Substitutions in a minibinder against a Micromonospora SGNH/GDSL hydrolase

The target was an SGNH/GDSL hydrolase family protein from Micromonospora.

Target sequence: MVALGDSVPAGSACDCVPFPDLYARMQVPAVPSVNLARGGFSSGDVWAQLESPDTDDDLRQAGVIMIMVGANDLAAAFDADGDGDGTYRQIAARVGANVAATIDRIRELHDGPVTVLVLGYWNVVKDGSVGLAEYGDAGMAQSATATRYVNHALHDAAAETAALYVPTYPAFKGITGDQDPTDLLADDGDHPNALGHELIARTAHAAVAASR

Starting binder sequence: MKEILEKNNFRIELSISEVEFDGEISYTVMAYVYDEDDGDEEVMQMFFTFDGDGEVLNLGSEVFADEDAEEIAKRVKKVVKVIIKRVREFINE

All structures and effects on binding described here came from computation rather than measurement.

1. The binder substitutions Ser15Ala and Ala69Glu left predicted binding about the same. On strand 2, alanine lay against target Ala210 as serine had, suggesting that the hydroxyl was dispensable. Helix position 69, previously without a stable contact, formed a salt bridge with target Arg148, but the pair brought no net gain and was not retained.

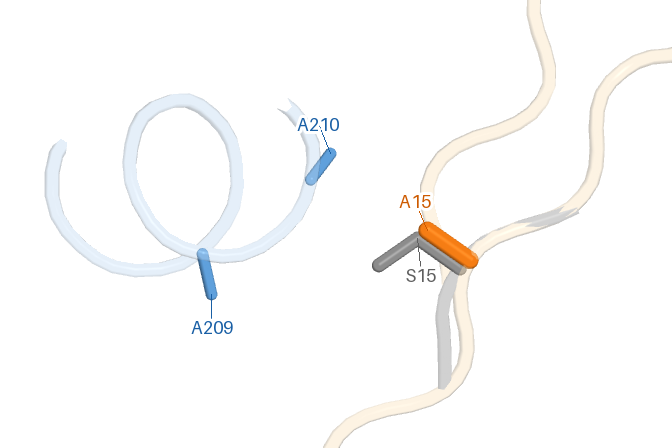
Ser15Ala beside target Ala209 and Ala210, with the old side chain gray, the new one orange and target residues blue. Only one of the repeated predictions is pictured each time, with dashes for its possible hydrogen bonds; some don't hold up in repeat predictions, and the text doesn't count them.

2. With Met30Val and Gly60Trp, predicted binding was far weaker. In the incumbent, still the starting design, Met30 on strand 3 rested against target Pro167, Ala206 and Ala210, while Gly60 on strand 5 grazed target Pro170, Gly174 and Ile175. The variant could not be placed reliably, so the shorter reach of valine and crowding by tryptophan both remained possible causes.

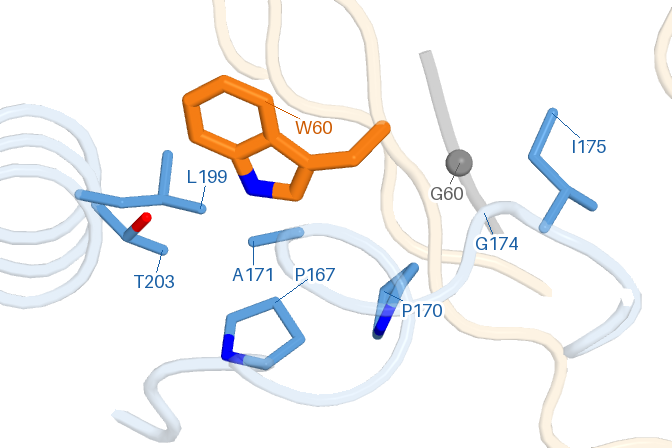
Gly60Trp among target Pro170, Ala171, Gly174 and Ile175.

3. Pairing Met30Val with Phe64Ile made predicted binding much weaker. Phe64, in a binder loop, had lain against target His152, His155 and Tyr165, rings well suited to an aromatic partner. No dependable complex emerged, and either substitution might have removed important packing.

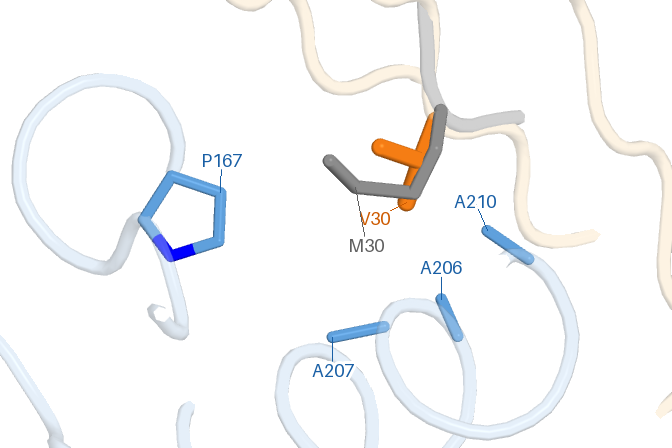
Met30Val with target Pro167, Ala206, Ala207 and Ala210.

4. Leu59Asn with Ala69Met made no appreciable difference to predicted binding. Asparagine on strand 5 kept leucine's contact with target Ile175, implying that a large hydrophobic residue was not required. Met69 only brushed target Arg148, and binder Phe47 gained contact with target Leu199.

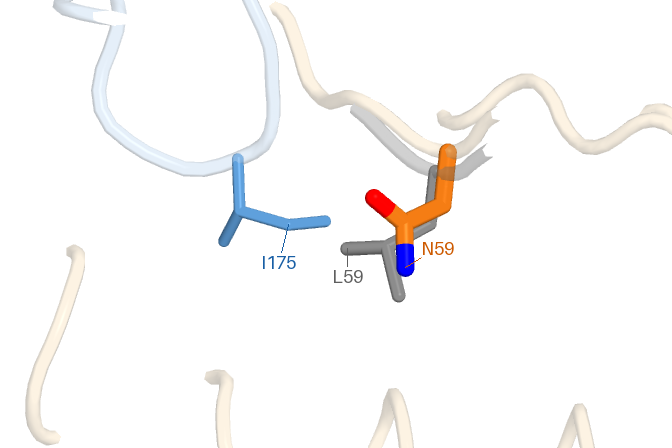
Leu59Asn next to target Ile175.

5. The variant carrying Met30Trp and Glu62Ile was predicted to bind far more weakly. Glu62 on strand 5 had hydrogen-bonded to target Asn151 and Tyr165 while lying against target Tyr165, Tyr169 and Pro170. An isoleucine side chain cannot make those bonds, and tryptophan may have been too bulky for the methionine site, but there was no trustworthy complex in which to examine either idea.

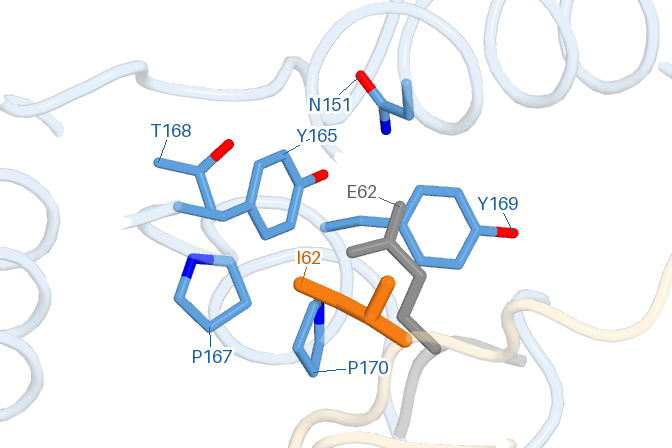
Glu62Ile, superimposed on the earlier design's pose, with target Asn151, Tyr165, Tyr169 and Pro170.

6. After Glu42Ile and Lys77Glu, predicted binding was essentially unchanged. Position 42 on strand 4 exchanged its hydrogen bond to target His155 for a glancing contact, and helix position 77 had no lasting partner before or after. The bond appeared expendable, although new packing elsewhere, including binder Phe47 against target Arg202, may have compensated.

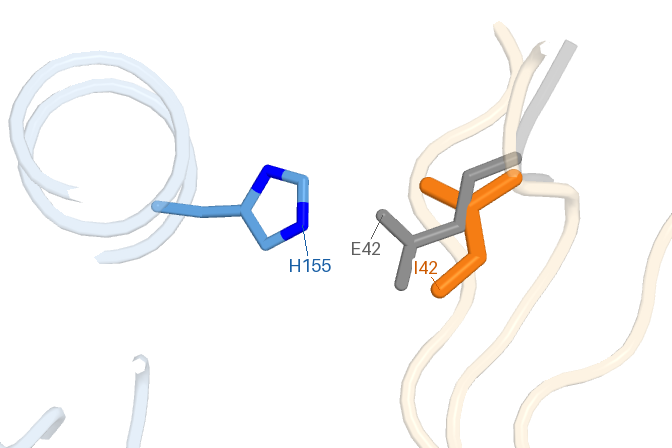
Glu42Ile beside target His155.

7. Glu42Asp and Glu62Asp together gave far weaker predicted binding. Both kept their charge but lost a methylene group, and the binder's placement became uncertain. Since position 42 had tolerated losing its hydrogen bond, the likelier explanation was that Asp62 could not reach target Asn151 and Tyr165.

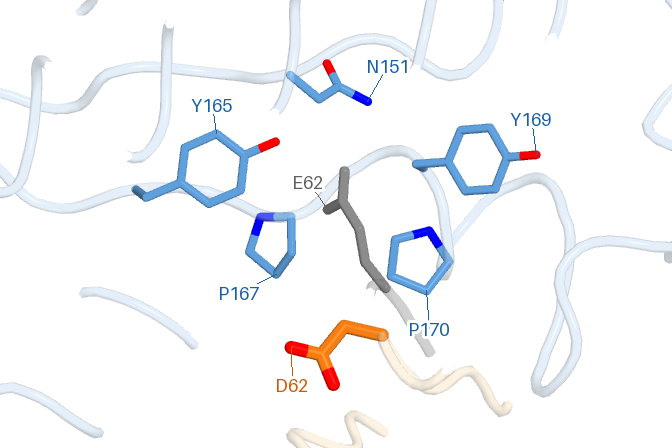
Glu62Asp with target Asn151, Tyr165, Tyr169 and Pro170.

8. Combining Glu62Leu with Val80Ala weakened predicted binding greatly. No reliable arrangement was found. Val80 in the binder helix had only skimmed target Ile175, so suspicion fell mainly on Leu62, which offered similar bulk to glutamate without its hydrogen-bonding groups.

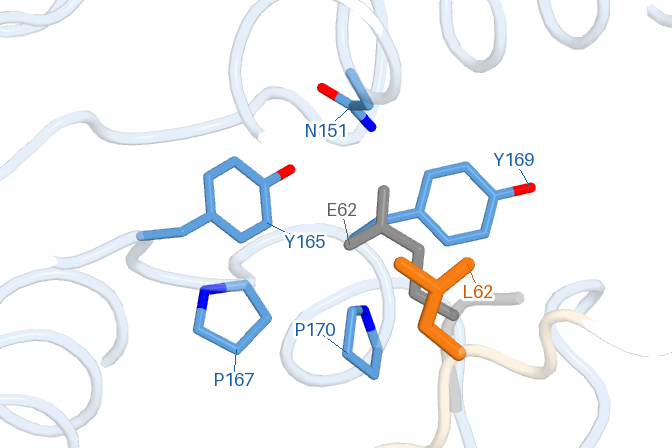
Glu62Leu near target Asn151, Tyr165, Tyr169 and Pro170.

9. For Leu59Phe with Glu62Arg, predicted binding was much weaker. Phenylalanine enlarged the residue facing target Ile175, while arginine put a longer, positive side chain where glutamate had bonded to target Asn151 and Tyr165. The complex was again ill-defined, consistent with a need for Glu62, although that residue was never replaced alone.

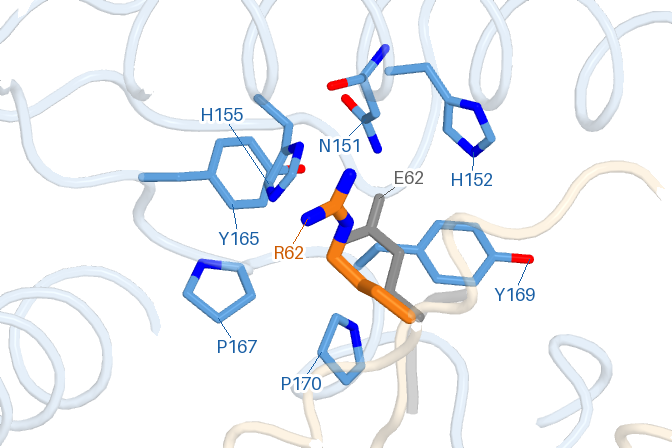
Glu62Arg, superimposed on the earlier design's pose, with target Asn151, His152, His155 and Tyr165.

10. Lys2Val and Leu59Met kept predicted binding level with the incumbent. On strand 1, valine gave up lysine's packing against target Ala210 and its hydrogen bonds to the backbone of target Ala210 and Arg212, which suggested that these contributed little. Met59 maintained contact with target Ile175, and binder Phe47 reached target Leu199.

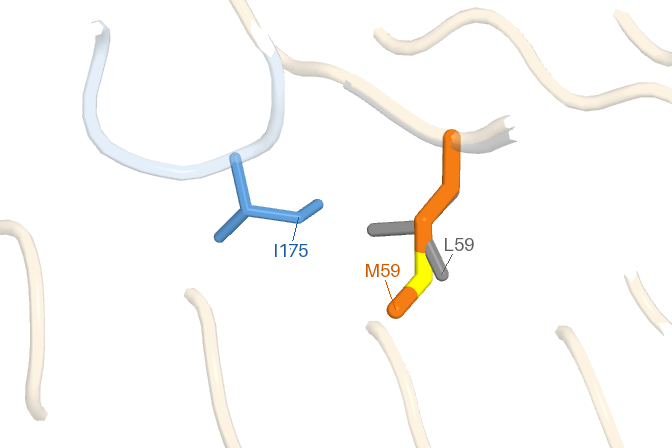
Leu59Met next to target Ile175.

11. With Glu42Arg and Gln45Glu, predicted binding scarcely moved. Arg42 lost the hydrogen bond to target His155, but Glu45 formed one where glutamine had made only marginal contact. The bond had in effect shifted along strand 4, which may explain the even result.

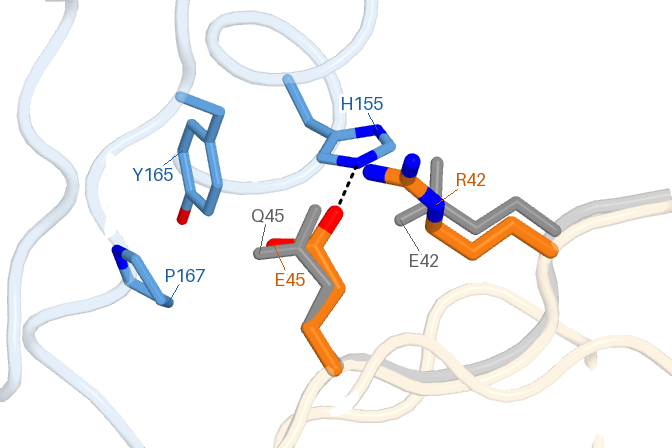
Gln45Glu and Glu42Arg with target His155, Tyr165 and Pro167.

12. Ser17Ala and Ser61Ala gave stronger predicted binding, and this variant became the incumbent. Ala61 on strand 5 kept the backbone-to-backbone hydrogen bond with target Gly174 and replaced serine's bond to the backbone of target Ile175 with packing against that residue, a plausible fit for a methyl group. Ala17 on strand 2 remained peripheral, grazing target His205 as well as Ala209. Binder Val19, Thr28 and Phe47 gained contacts with target His205, Arg202 and Leu199, respectively, while binder Asn58 lost its bond to the backbone of target Ala171. The sheet may have settled closer to the target helix, though neither substitution could be credited separately.

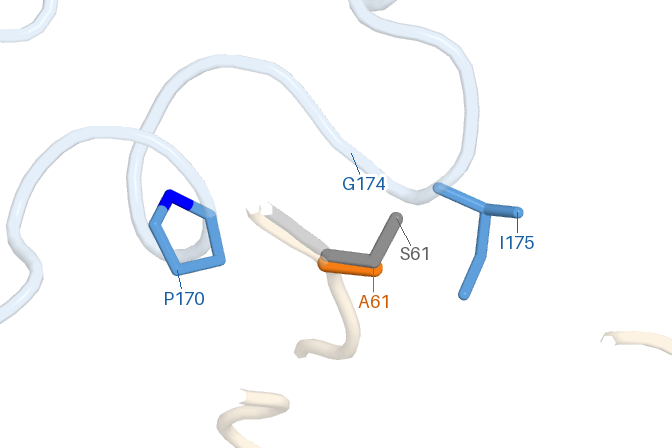
Ser61Ala with target Pro170, Gly174 and Ile175.

13. With Val19Leu and Leu59Ala, predicted binding was stronger, and both were carried into the new incumbent. Valine on strand 2 had contacted target His205, whereas the longer leucine also reached target Met26 and Arg202. Ala59 still met target Ile175, now joined by binder Val80, and binder Thr49 came against target Arg202. Greater reach at one site, less bulk at the other, or both could have improved the fit.

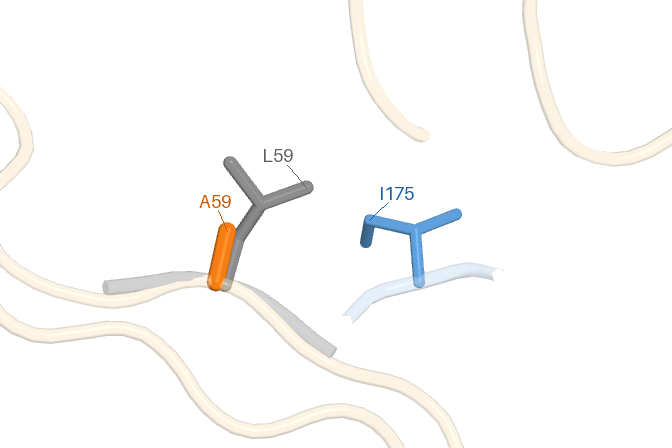
Leu59Ala next to target Ile175.

14. Ser26Glu with Met30Leu was predicted to bind more weakly than the incumbent. Position 26 on strand 3 turned a hydrogen bond with target Arg202 into a salt bridge. Leu30 kept target Ala206 and gained Ala207, but lost Pro167 and Ala210. Binder Leu19, Phe21 and Thr28 also parted from target Met26, Arg25 and Arg202, respectively, so lost packing may have outweighed the new charge pair.

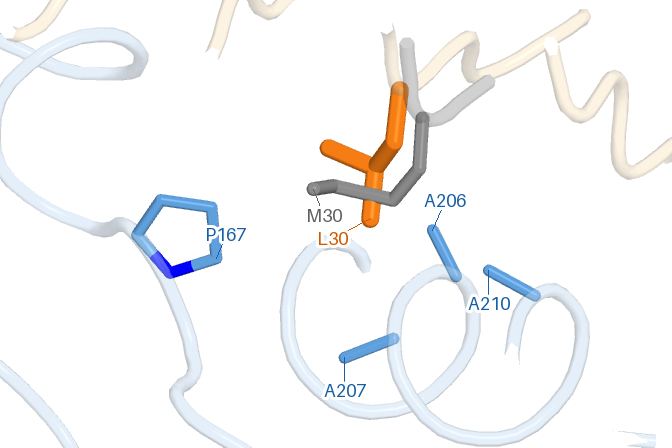
Met30Leu with target Pro167, Ala206, Ala207 and Ala210.

15. Lys2Tyr and Val63Ser had little effect on predicted binding. Tyrosine, like valine earlier, lost the contacts with target Ala210 and Arg212. Position 63 on strand 5 kept its hydrogen bonds to target Arg148 and His152, presumably because they came from its backbone rather than its side chain.

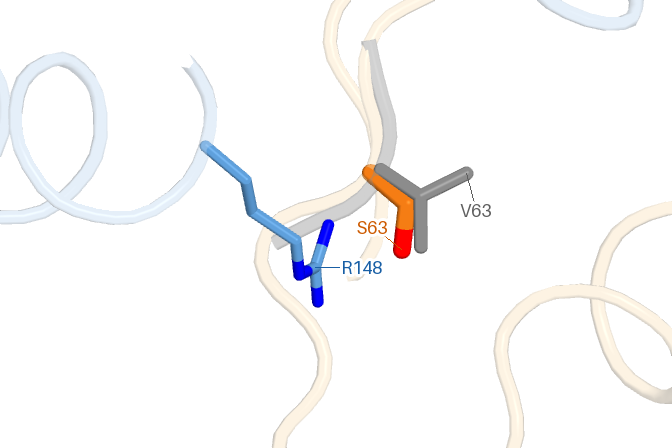
Val63Ser beside target Arg148.

16. Thr28Glu and Gly60Met left predicted binding far weaker. Glu28 on strand 3 formed a salt bridge with target Arg202 but lost threonine's hydrogen bond and packing with target His205. Met60 pressed against target Pro170, Ala171 and Thr203, while binder Phe47 lost the first two of these. Methionine may thus have intruded on the ring's site, a reading compatible with the earlier Gly60Trp variant.

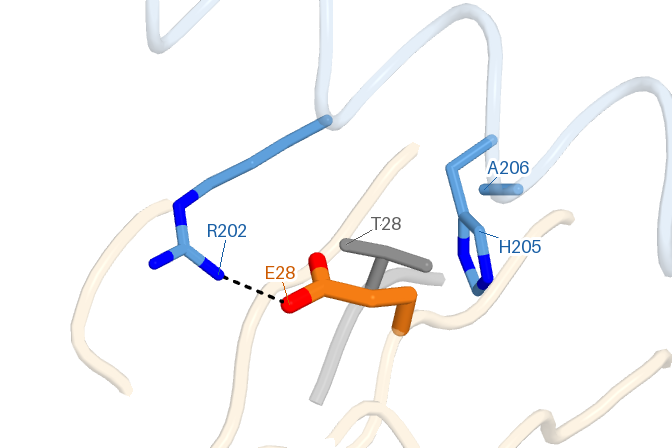
Thr28Glu with target Arg202, His205 and Ala206.

17. The Thr49Leu and Lys74Glu variant roughly matched the incumbent in predicted binding. Leucine on strand 4 lay against target Arg202 as threonine had, and helix position 74 made no consistent contact with either charge. Binder Asn58 regained its bond to target Ala171, while binder Phe47 lost contact with target Pro170.

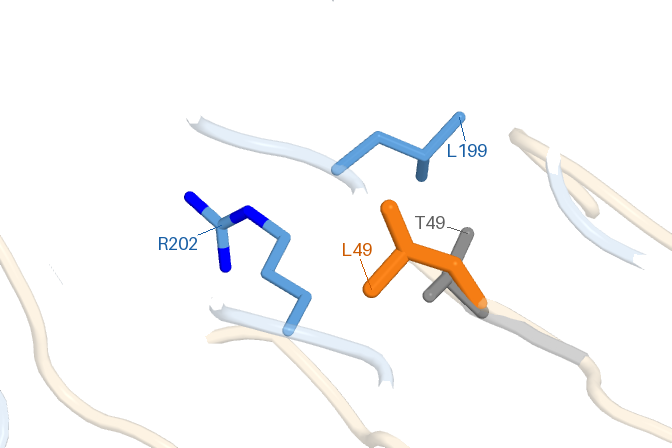
Thr49Leu beside target Leu199 and Arg202.

18. When Ser26Glu was paired with Gln45Lys, predicted binding was weaker. Glu26 again formed a salt bridge with target Arg202, and Lys45 replaced faint contacts with a hydrogen bond to target His155 and packing against target His155, Tyr165 and Pro167. However, binder Phe21 lost target Arg25, and binder Thr28 lost both target Arg202 and its bond to target His205. The losses shared with variant 14 suggested that Glu26 disturbed its neighbours.

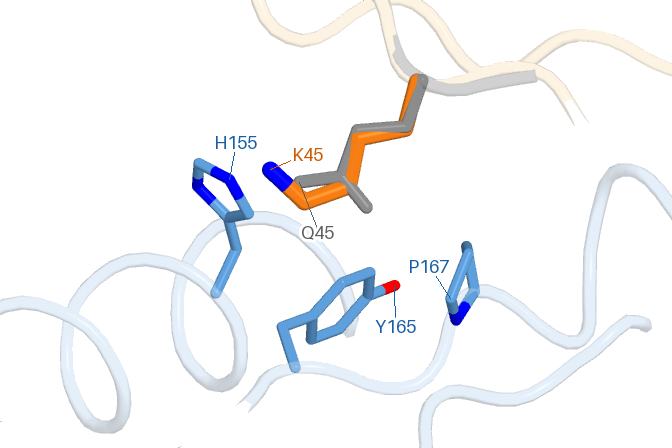
Gln45Lys with target His155, Tyr165 and Pro167.

The best design overall was variant 13, carrying Ser17Ala, Val19Leu, Leu59Ala and Ser61Ala. Its interface was modelled with confidence, and its predicted binding was far stronger than that of the starting design.

Final binder sequence: MKEILEKNNFRIELSIAELEFDGEISYTVMAYVYDEDDGDEEVMQMFFTFDGDGEVLNAGAEVFADEDAEEIAKRVKKVVKVIIKRVREFINE

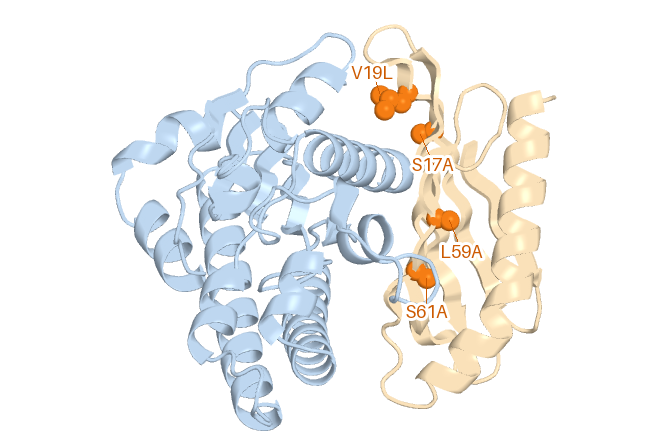
The whole final complex, with the target pale blue, the binder pale orange and side chains differing from the start as orange spheres.

For this target, the predictions favored a closely packed sheet with specific polar anchors. Binder Glu62 appeared to need both its length and its carboxylate to engage target Asn151 and Tyr165, while backbone groups at binder positions 61, 63 and 65 bonded to target Gly174, His152 and Arg148. The favored packing used a flexible hydrophobic Met30 against target Pro167, Ala206 and Ala210, an aromatic Phe47 between target Pro170 and the helix bearing Arg202, and an aromatic Phe64 beside target His152, His155 and Tyr165. The predictions also favored leucine at binder position 19, small hydroxyl-bearing residues at 26 and 28, and alanines at 17, 59 and 61, whereas positions 2, 42, 49 and 63 tolerated change. They disfavored replacing binder Glu62 or Met30, enlarging Gly60, and placing glutamate at 26 or 28, despite the resulting salt bridges to target Arg202. Because substitutions always came in pairs, each single-residue preference remained an inference.